The target is a DUF4286 domain-containing protein.

Target sequence: MILYNETVSVDNTVADEWLQWMKEVHIPTVMETGFFLSNQISRLMHEVANDGTTYAVQYTCRSLDDLEEYQREHASEIDSRHDQRYQGKYVVFRSMLEVVAKDVERK

Starting nanobody binder, numbered sequentially along its chain: DVQLVESGGGLVQAGGSLRLSCAASGFTIESYNMYWGRQAPGKGREWVSGIEGIWGRLAYASSVKGRFTISRDNAKNTLYLQMNNLKPEDTALYYCAKLDGGIGSIKVYWGQGTQVTVSS

Structure prediction before any mutation:
């Protein structure tokens, strides 16, 4: 299982609007491709720099093969829509992590 | 220490070409997102082109697509920008950038830049 992580630093002038668009449009669009099992978006609570607000946008994928197919089939168009809307107002760092252990909350 | 040193700028006539270089030290450029940006006098910074480290995907701003080509030479640890069919509006300070980060962090390292001036 692969964790696909996008760390996004968003210009403070658009961060609230960006977050809303991410939750309502972008993340649902990514999920509708069918390549991801779950998602989570988290905000960095203690910013080191004051030029933006930092979020971690994370998706769980079954395998690296599935993530590579998402990259070939969908990522360019989906990322282009985000860039068309926010070009010059964000930076993104992408990483892939292998999930080596996971516990779930029990109720 | 991360260092980025740009070179290859200069004065060129419209329609001409330049090749910019960004020599990197303190890290291996193959593993990171690398960008070219530019800043014209009295204007904000503009993203120009990038190589995405994970997938090696190339991207270009619409204003330069078809005219500029980003590349890298991993053996020389150097990023390039080939600029063709230059226009007066391409006049700017050109800088390269390295993006570093983790799940909860992001940091951008910039070079000092190299001046490109396109005369009509």
């Amino acid at each position: 299982m692969i964790l696909y992580n996008e760390t996004v630093s968003v210009d403070n002038t658009v961060a609230d609007e960006w977050l809303q668009w991410m939750k309502e449009v972008h993340i649902p669009t990514v999920m509708e491709t069918g390549f991801f099992l779950s998602n989570q978006i988290s905000r960095l609570m203690h910013e080191v720099a004051n030029d933006g607000t930092t979020y971690a946008v994370q998706y769980t994928c079954r395998s690296l093969d599935d993530l590579e197919e998402y990259q070939r089939e969908h990522a360019s168009e989906i990322d282009s829509r985000h860039d068309q809307r926010y070009q010059g107002k964000y930076v993104v760092f992408r990483s892939m992590l292998e999930v080596v252990a996971k516990d779930v909350e029990r109720k | 220490d991360v260092q980025l040193v740009e070179s290859g700028g200069g004065l060129v006539q419209a329609g001409g070409s330049l090749r910019l270089s960004c020599a990197a030290s303190g890290f291996t450029i193959e593993s990171y997102n690398m960008y070219w940006g530019r800043q014209a006098p009295g204007k904000g910074r503009e993203w120009v082109s990038g190589i995405e480290g994970i997938w090696g995907r190339l991207a270009y701003a619409s204003s330069v697509k078809g005219r500029f080509t980003i590349s890298r030479d991993n053996a020389k640890n150097t990023l390039y920008l080939q600029m063709n069919n230059l226009k007066p509006e391409d006049t700017a300070l050109y800088y390269c950038a390295k993006l570093d980060g983790g799940i909860g962090s992001i940091k951008v390292y910039w070079g000092q830049g190299t001046q490109v001036t396109v005369s009509s």

All structures and binding effects described here are computed predictions that only experiments could confirm.

## Round 1: G53 and I54

The swaps G53→R and I54→L, in the binder's CDR2 loop, are predicted to strengthen binding. Where glycine has no lasting contact, R53 lies against target F93 and hydrogen-bonds to the backbone of target R94. L54 keeps the contact with target M96 and adds R94 and S95. Binder W55 trades target E68 for Y4, while binder E52 stops packing against R94. Fuller coverage of this target strand probably helps, though neither swap can be credited alone. Both carry forward.

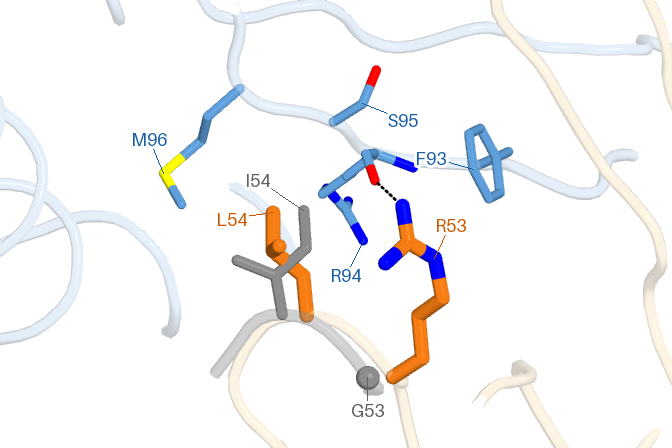
G53→R and I54→L beside target F93, R94, S95 and M96, with old side chains gray, new ones orange and target residues blue. In every panel, a dashed line is a polar contact in that particular model; the discussion ignores those that don't recur across predictions.

## Round 2: V108

With V108→L in CDR3, the design ranks higher. Valine makes no steady contact, whereas the longer leucine just reaches target V91, and binder W55 gains a hydrogen bond to target Y4. A little more hydrophobic cover may help, although so light a touch is an incomplete explanation. L108 joins the best design so far.

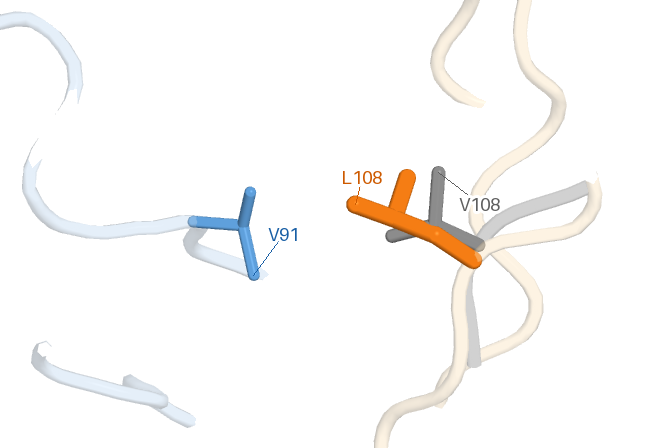
V108→L beside target V91.

## Round 3: R53, G101, I103 and I106

Combining R53→D, G101→K, I103→S and I106→T gives a large predicted loss. The variant cannot be placed reliably on the target, so only the old contacts offer clues. Binder R53 rests on target F93, I103 on target N5 and L97, and I106 on target T7, S9, V91 and V92. Shorter, polar replacements plausibly give up much of this packing. The swaps are dropped.

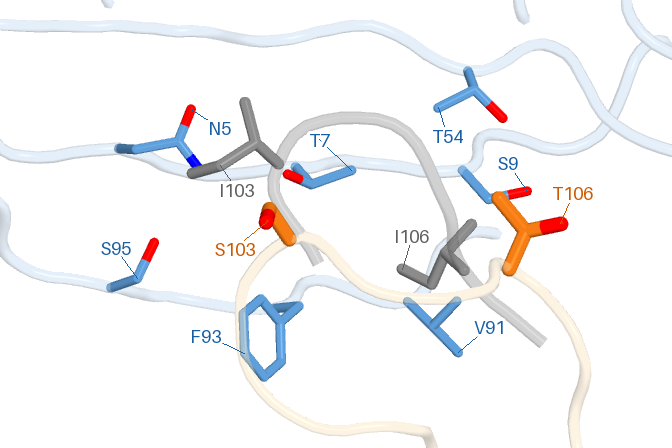
I103→S and I106→T, overlaid on the earlier pose, near target N5, T7, S9 and V91.

## Round 4: E30, N33, L58 and A59

Together, E30→S and N33→D in CDR1 and L58→K and A59→K in CDR2 bring a predicted gain. Binder A59 only grazes target D83, but K59 forms a salt bridge with it and a hydrogen bond to target Y90. Binder E52 also pairs with target R94, though near the like-charged D79.

Binder positions 30 and 58 make no steady contact before or after. Position 33 loses its hydrogen bond to the target V92 backbone, as does binder W55 to target Y4. The new charge pairs may outweigh these costs, but no swap is tested alone. All four enter the best design so far.

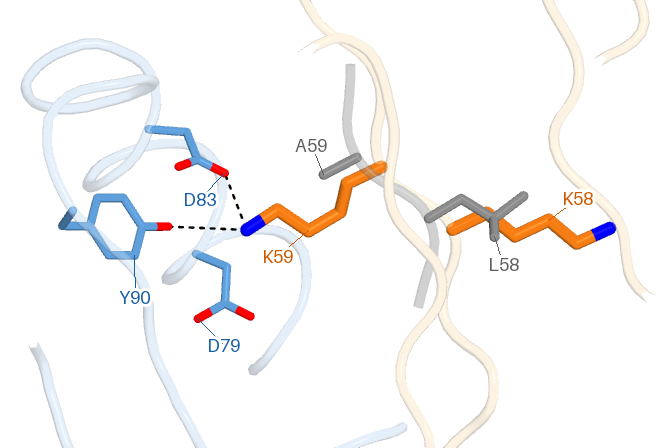
L58→K and A59→K with target D79, D83 and Y90.

## Round 5: Y35 and G101

The pair Y35→F and G101→L ranks far lower and is set aside. Binder Y35 ordinarily brushes target V91 and V92, and binder G101 brushes F93. With no dependable model of the new complex, these faint contacts leave the size of the loss unexplained.

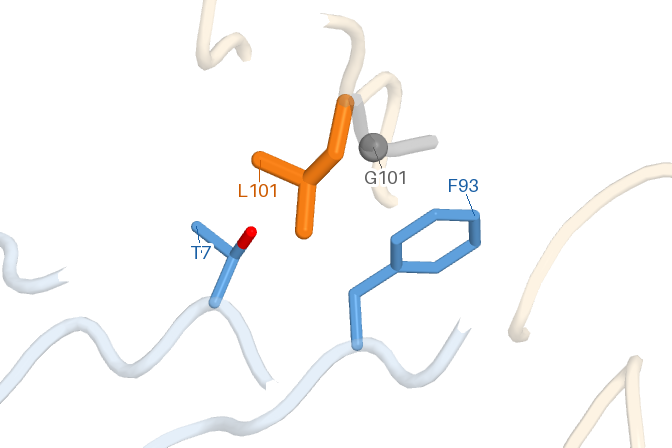
G101→L near target T7 and F93.

## Round 6: I103

On its own, I103→S is predicted to weaken binding. Isoleucine packs against target L97 and makes a backbone hydrogen bond to target T7. Serine holds neither contact, and binder G102 also loses its bond to T7. The hydrophobic side chain may therefore steady the loop for backbone pairing. I103 stays.

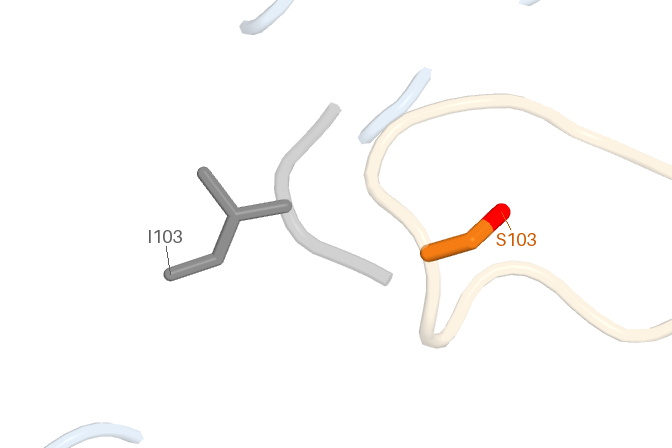
I103→S, with the old binder overlaid on the new pose.

## Round 7: E52 and K59

Making E52→Y and K59→N produces a large predicted loss, with no trustworthy binding geometry. Binder E52 normally forms a salt bridge with target R94, and binder K59 with target D83. Neutral replacements can preserve neither, which suggests that at least one of these pairs matters. Both charges are retained.

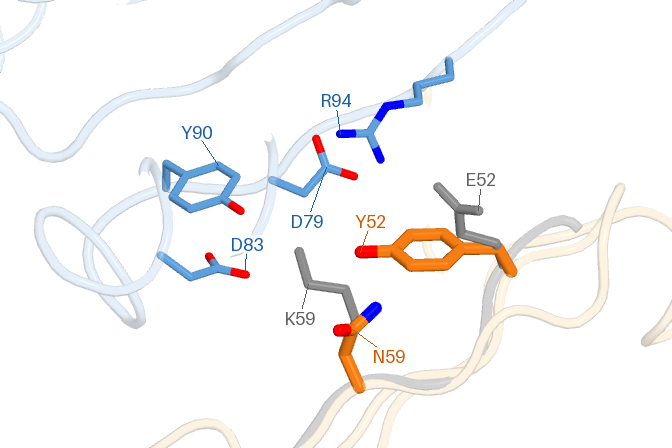
E52→Y and K59→N, overlaid on the earlier pose, with target D79, D83, Y90 and R94.

## Round 8: E52, L54, W55 and I106

A variant carrying E52→K, L54→V, W55→Y and I106→Q ranks far lower, and its placement is uncertain. In the old arrangement, lysine would face the positive target R94, valine and tyrosine would offer less surface around target M96, and glutamine would bring a polar group to target V91. Any of these could contribute, and none is kept.

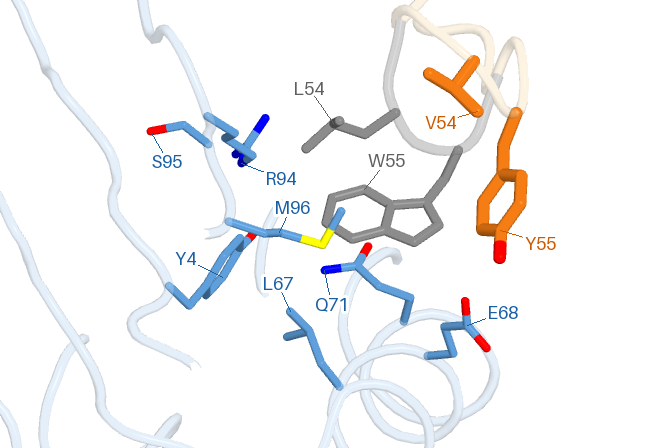
L54→V and W55→Y, overlaid on the earlier pose, among target Y4, L67, Q71, R94 and M96.

## Round 9: R57

The CDR2 swap R57→P is predicted to weaken binding greatly. Arginine hydrogen-bonds to Q71 and forms a salt bridge with D79, both in the target's helical region. Proline makes neither link, and binder L54 loses touch with target M96, perhaps because the rigid ring reshapes the loop. R57 remains.

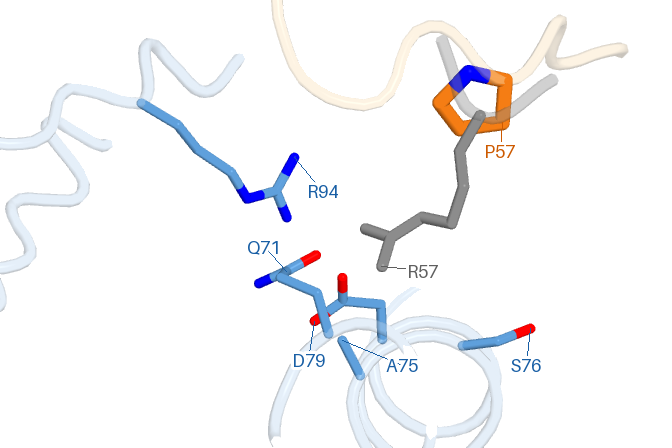
R57→P near target Q71, A75, D79 and R94.

## Round 10: R53 and G102

With R53→F and G102→M, the design ranks lower than the best design so far. M102 preserves the backbone hydrogen bond to target T7, but F53 loses both the packing against target F93 and the bond to the R94 backbone. Position 53 is thus the likelier cause, though it is not isolated. Neither swap is adopted.

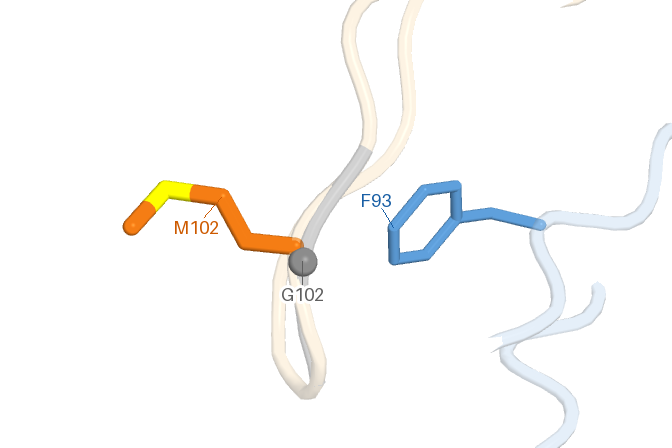
G102→M beside target F93.

## Round 11: L99 and G102

In CDR3, L99→Y and G102→L lead to a large predicted loss. Binder L99 touches target V91 and F93, while tyrosine keeps only V91. L102 still bonds to target T7, but binder I103 no longer does, and binder I106 and L108 lose target F93 and V91 respectively. Added bulk seems to disturb the wider loop, and the pair is discarded.

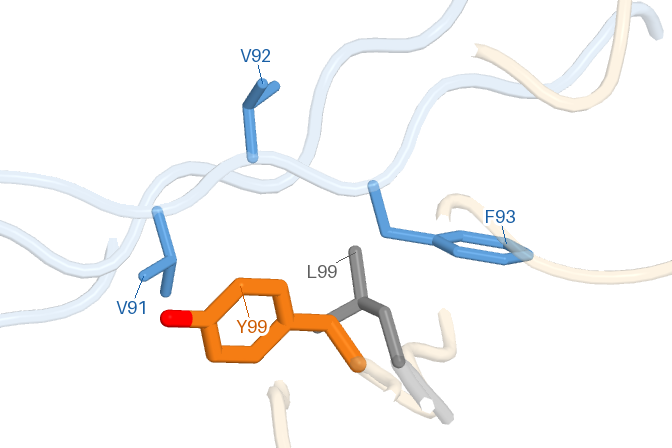
L99→Y with target V91, V92 and F93.

## Round 12: D33, G102, I106 and L108

The set D33→I, G102→S, I106→V and L108→S ranks far lower and is not kept. No reliable complex emerges. Binder I106 and L108 both cover target V91, so shortening them may thin a hydrophobic patch, but the other swaps could matter as well.

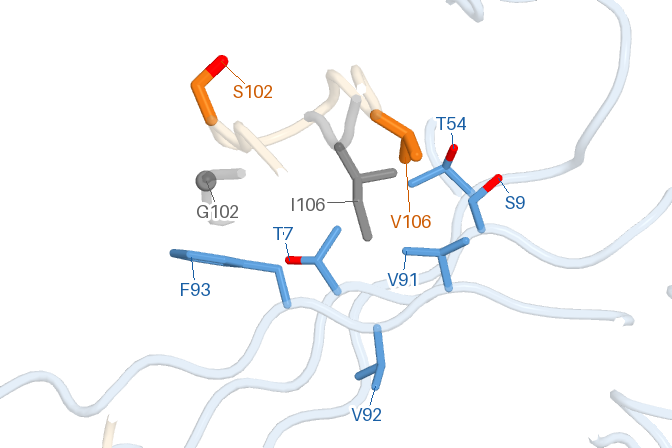
G102→S and I106→V, overlaid on the earlier pose, near target T7, S9, V91 and F93.

## Round 13: R53 and I106

Pairing R53→L with I106→F is predicted to weaken binding sharply. L53 loses arginine's hold on target F93 and R94. Binder I106 spans target T7, S9, V91, V92 and F93, whereas phenylalanine meets only S9 and V91. New contacts from binder Y35 and W47 apparently cannot compensate, and the best design so far stands.

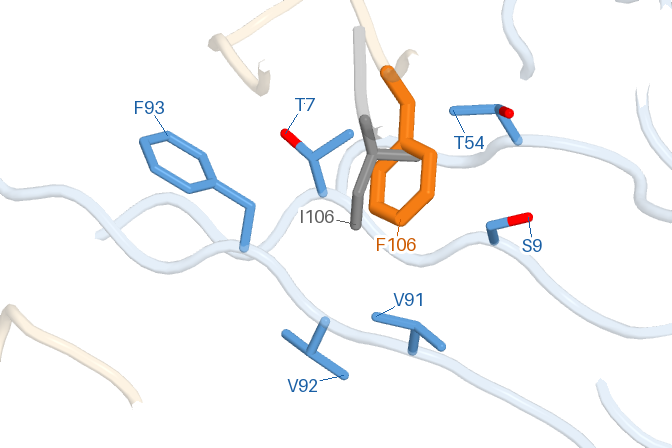
I106→F among target T7, S9, V91, V92 and F93.

## Round 14: G101

The single swap G101→Y yields a predicted loss. Tyrosine packs against target F93, which glycine only skims, but binder G102 and I103 lose their backbone hydrogen bonds to target T7, and I103 leaves target L97. Glycine's small size or flexibility may permit that pairing, consistent with the losses in variants carrying lysine or leucine here. G101 is retained.

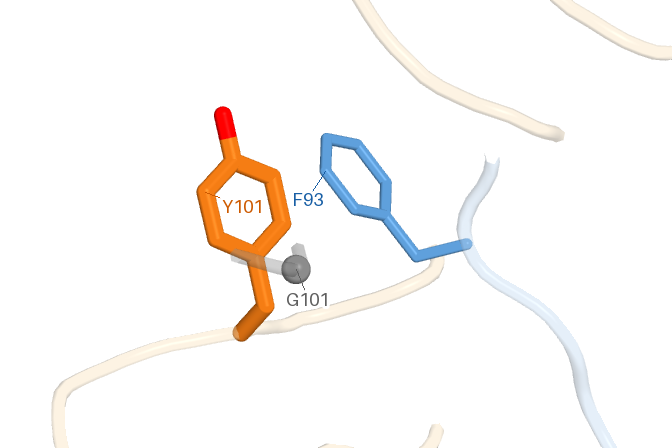
G101→Y beside target F93.

## Round 15: I106

With I106→Y alone, the design ranks far lower. Tyrosine gains a hydrogen bond to target S9 but, like phenylalanine, gives up packing against T7, V92 and F93. A backbone bond to T7 shifts from binder I103 to G104, and binder L108 leaves target V91. An aromatic ring appears to fit these strands less well than branched isoleucine, which stays.

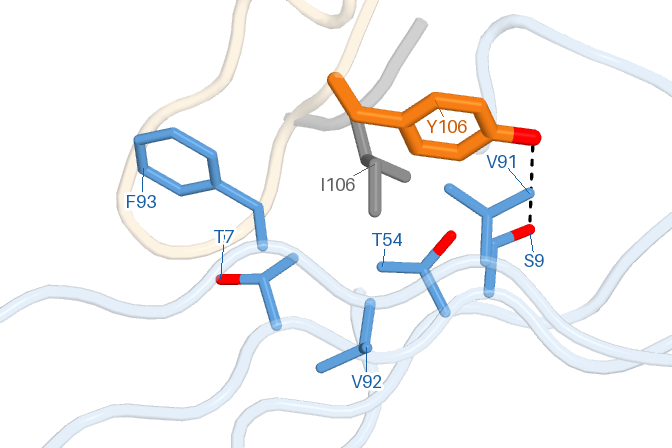
I106→Y with target T7, S9, V91, V92 and F93.

## Round 16: W55 and I106

For W55→I with I106→L, the result is a large predicted loss and an unresolved binding mode. Binder W55 spreads across target Y4, L67, Q71 and M96, a surface that isoleucine probably cannot cover. Leucine's different branching at binder position 106 may also cost packing. Both swaps are left behind.

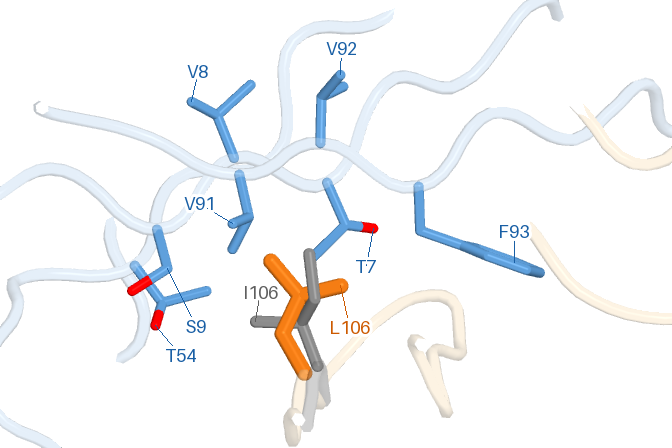
I106→L near target T7, S9, V91 and F93.

## Round 17: L108

The swap L108→Y ranks lower, so leucine remains. Both side chains rest against target V91, and the contacts do not explain the difference.

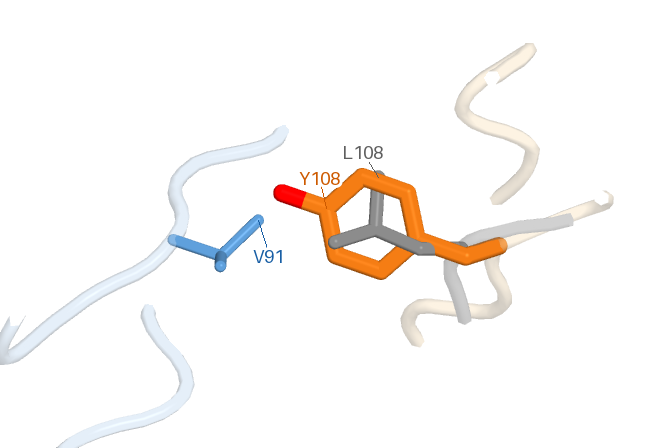
L108→Y beside target V91.

## What the predictions favor

The best design overall comes from round 4 and carries E30→S, N33→D, G53→R, I54→L, L58→K, A59→K and V108→L. It ranks far higher than the start, with moderate confidence in its predicted interface.

Final sequence: DVQLVESGGGLVQAGGSLRLSCAASGFTISSYDMYWGRQAPGKGREWVSGIERLWGRKKYASSVKGRFTISRDNAKNTLYLQMNNLKPEDTALYYCAKLDGGIGSIKLYWGQGTQVTVSS

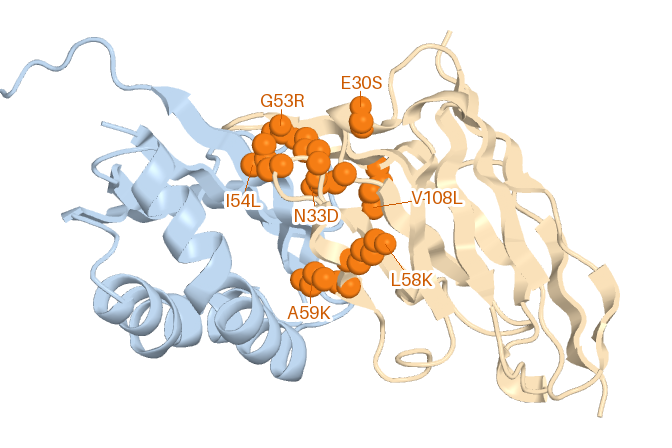
The final complex, with the target pale blue, the binder pale orange and side chains that differ from the start as orange spheres.

In CDR2, the predictions favor matched charges around a hydrophobic center. Binder E52, R57 and K59 pair with target R94, D79 and D83 respectively. Arginine at binder position 53 supplies both packing and a hydrogen bond to the target backbone, while binder L54 and the broad ring of W55 cover target M96.

In CDR3, they favor aliphatic side chains and undisturbed backbone pairing. Binder L99, I106 and L108 gather around target V91, and binder G102 and I103 hydrogen-bond to target T7, with glycine preferred at neighboring position 101.

The changes to avoid are removing the paired charges, replacing hydrophobic contacts with small polar residues, and placing aromatic rings at binder positions 101, 106 or 108. On this surface, a new contact is predicted to be a poor trade when it costs the packing and backbone bonds around it.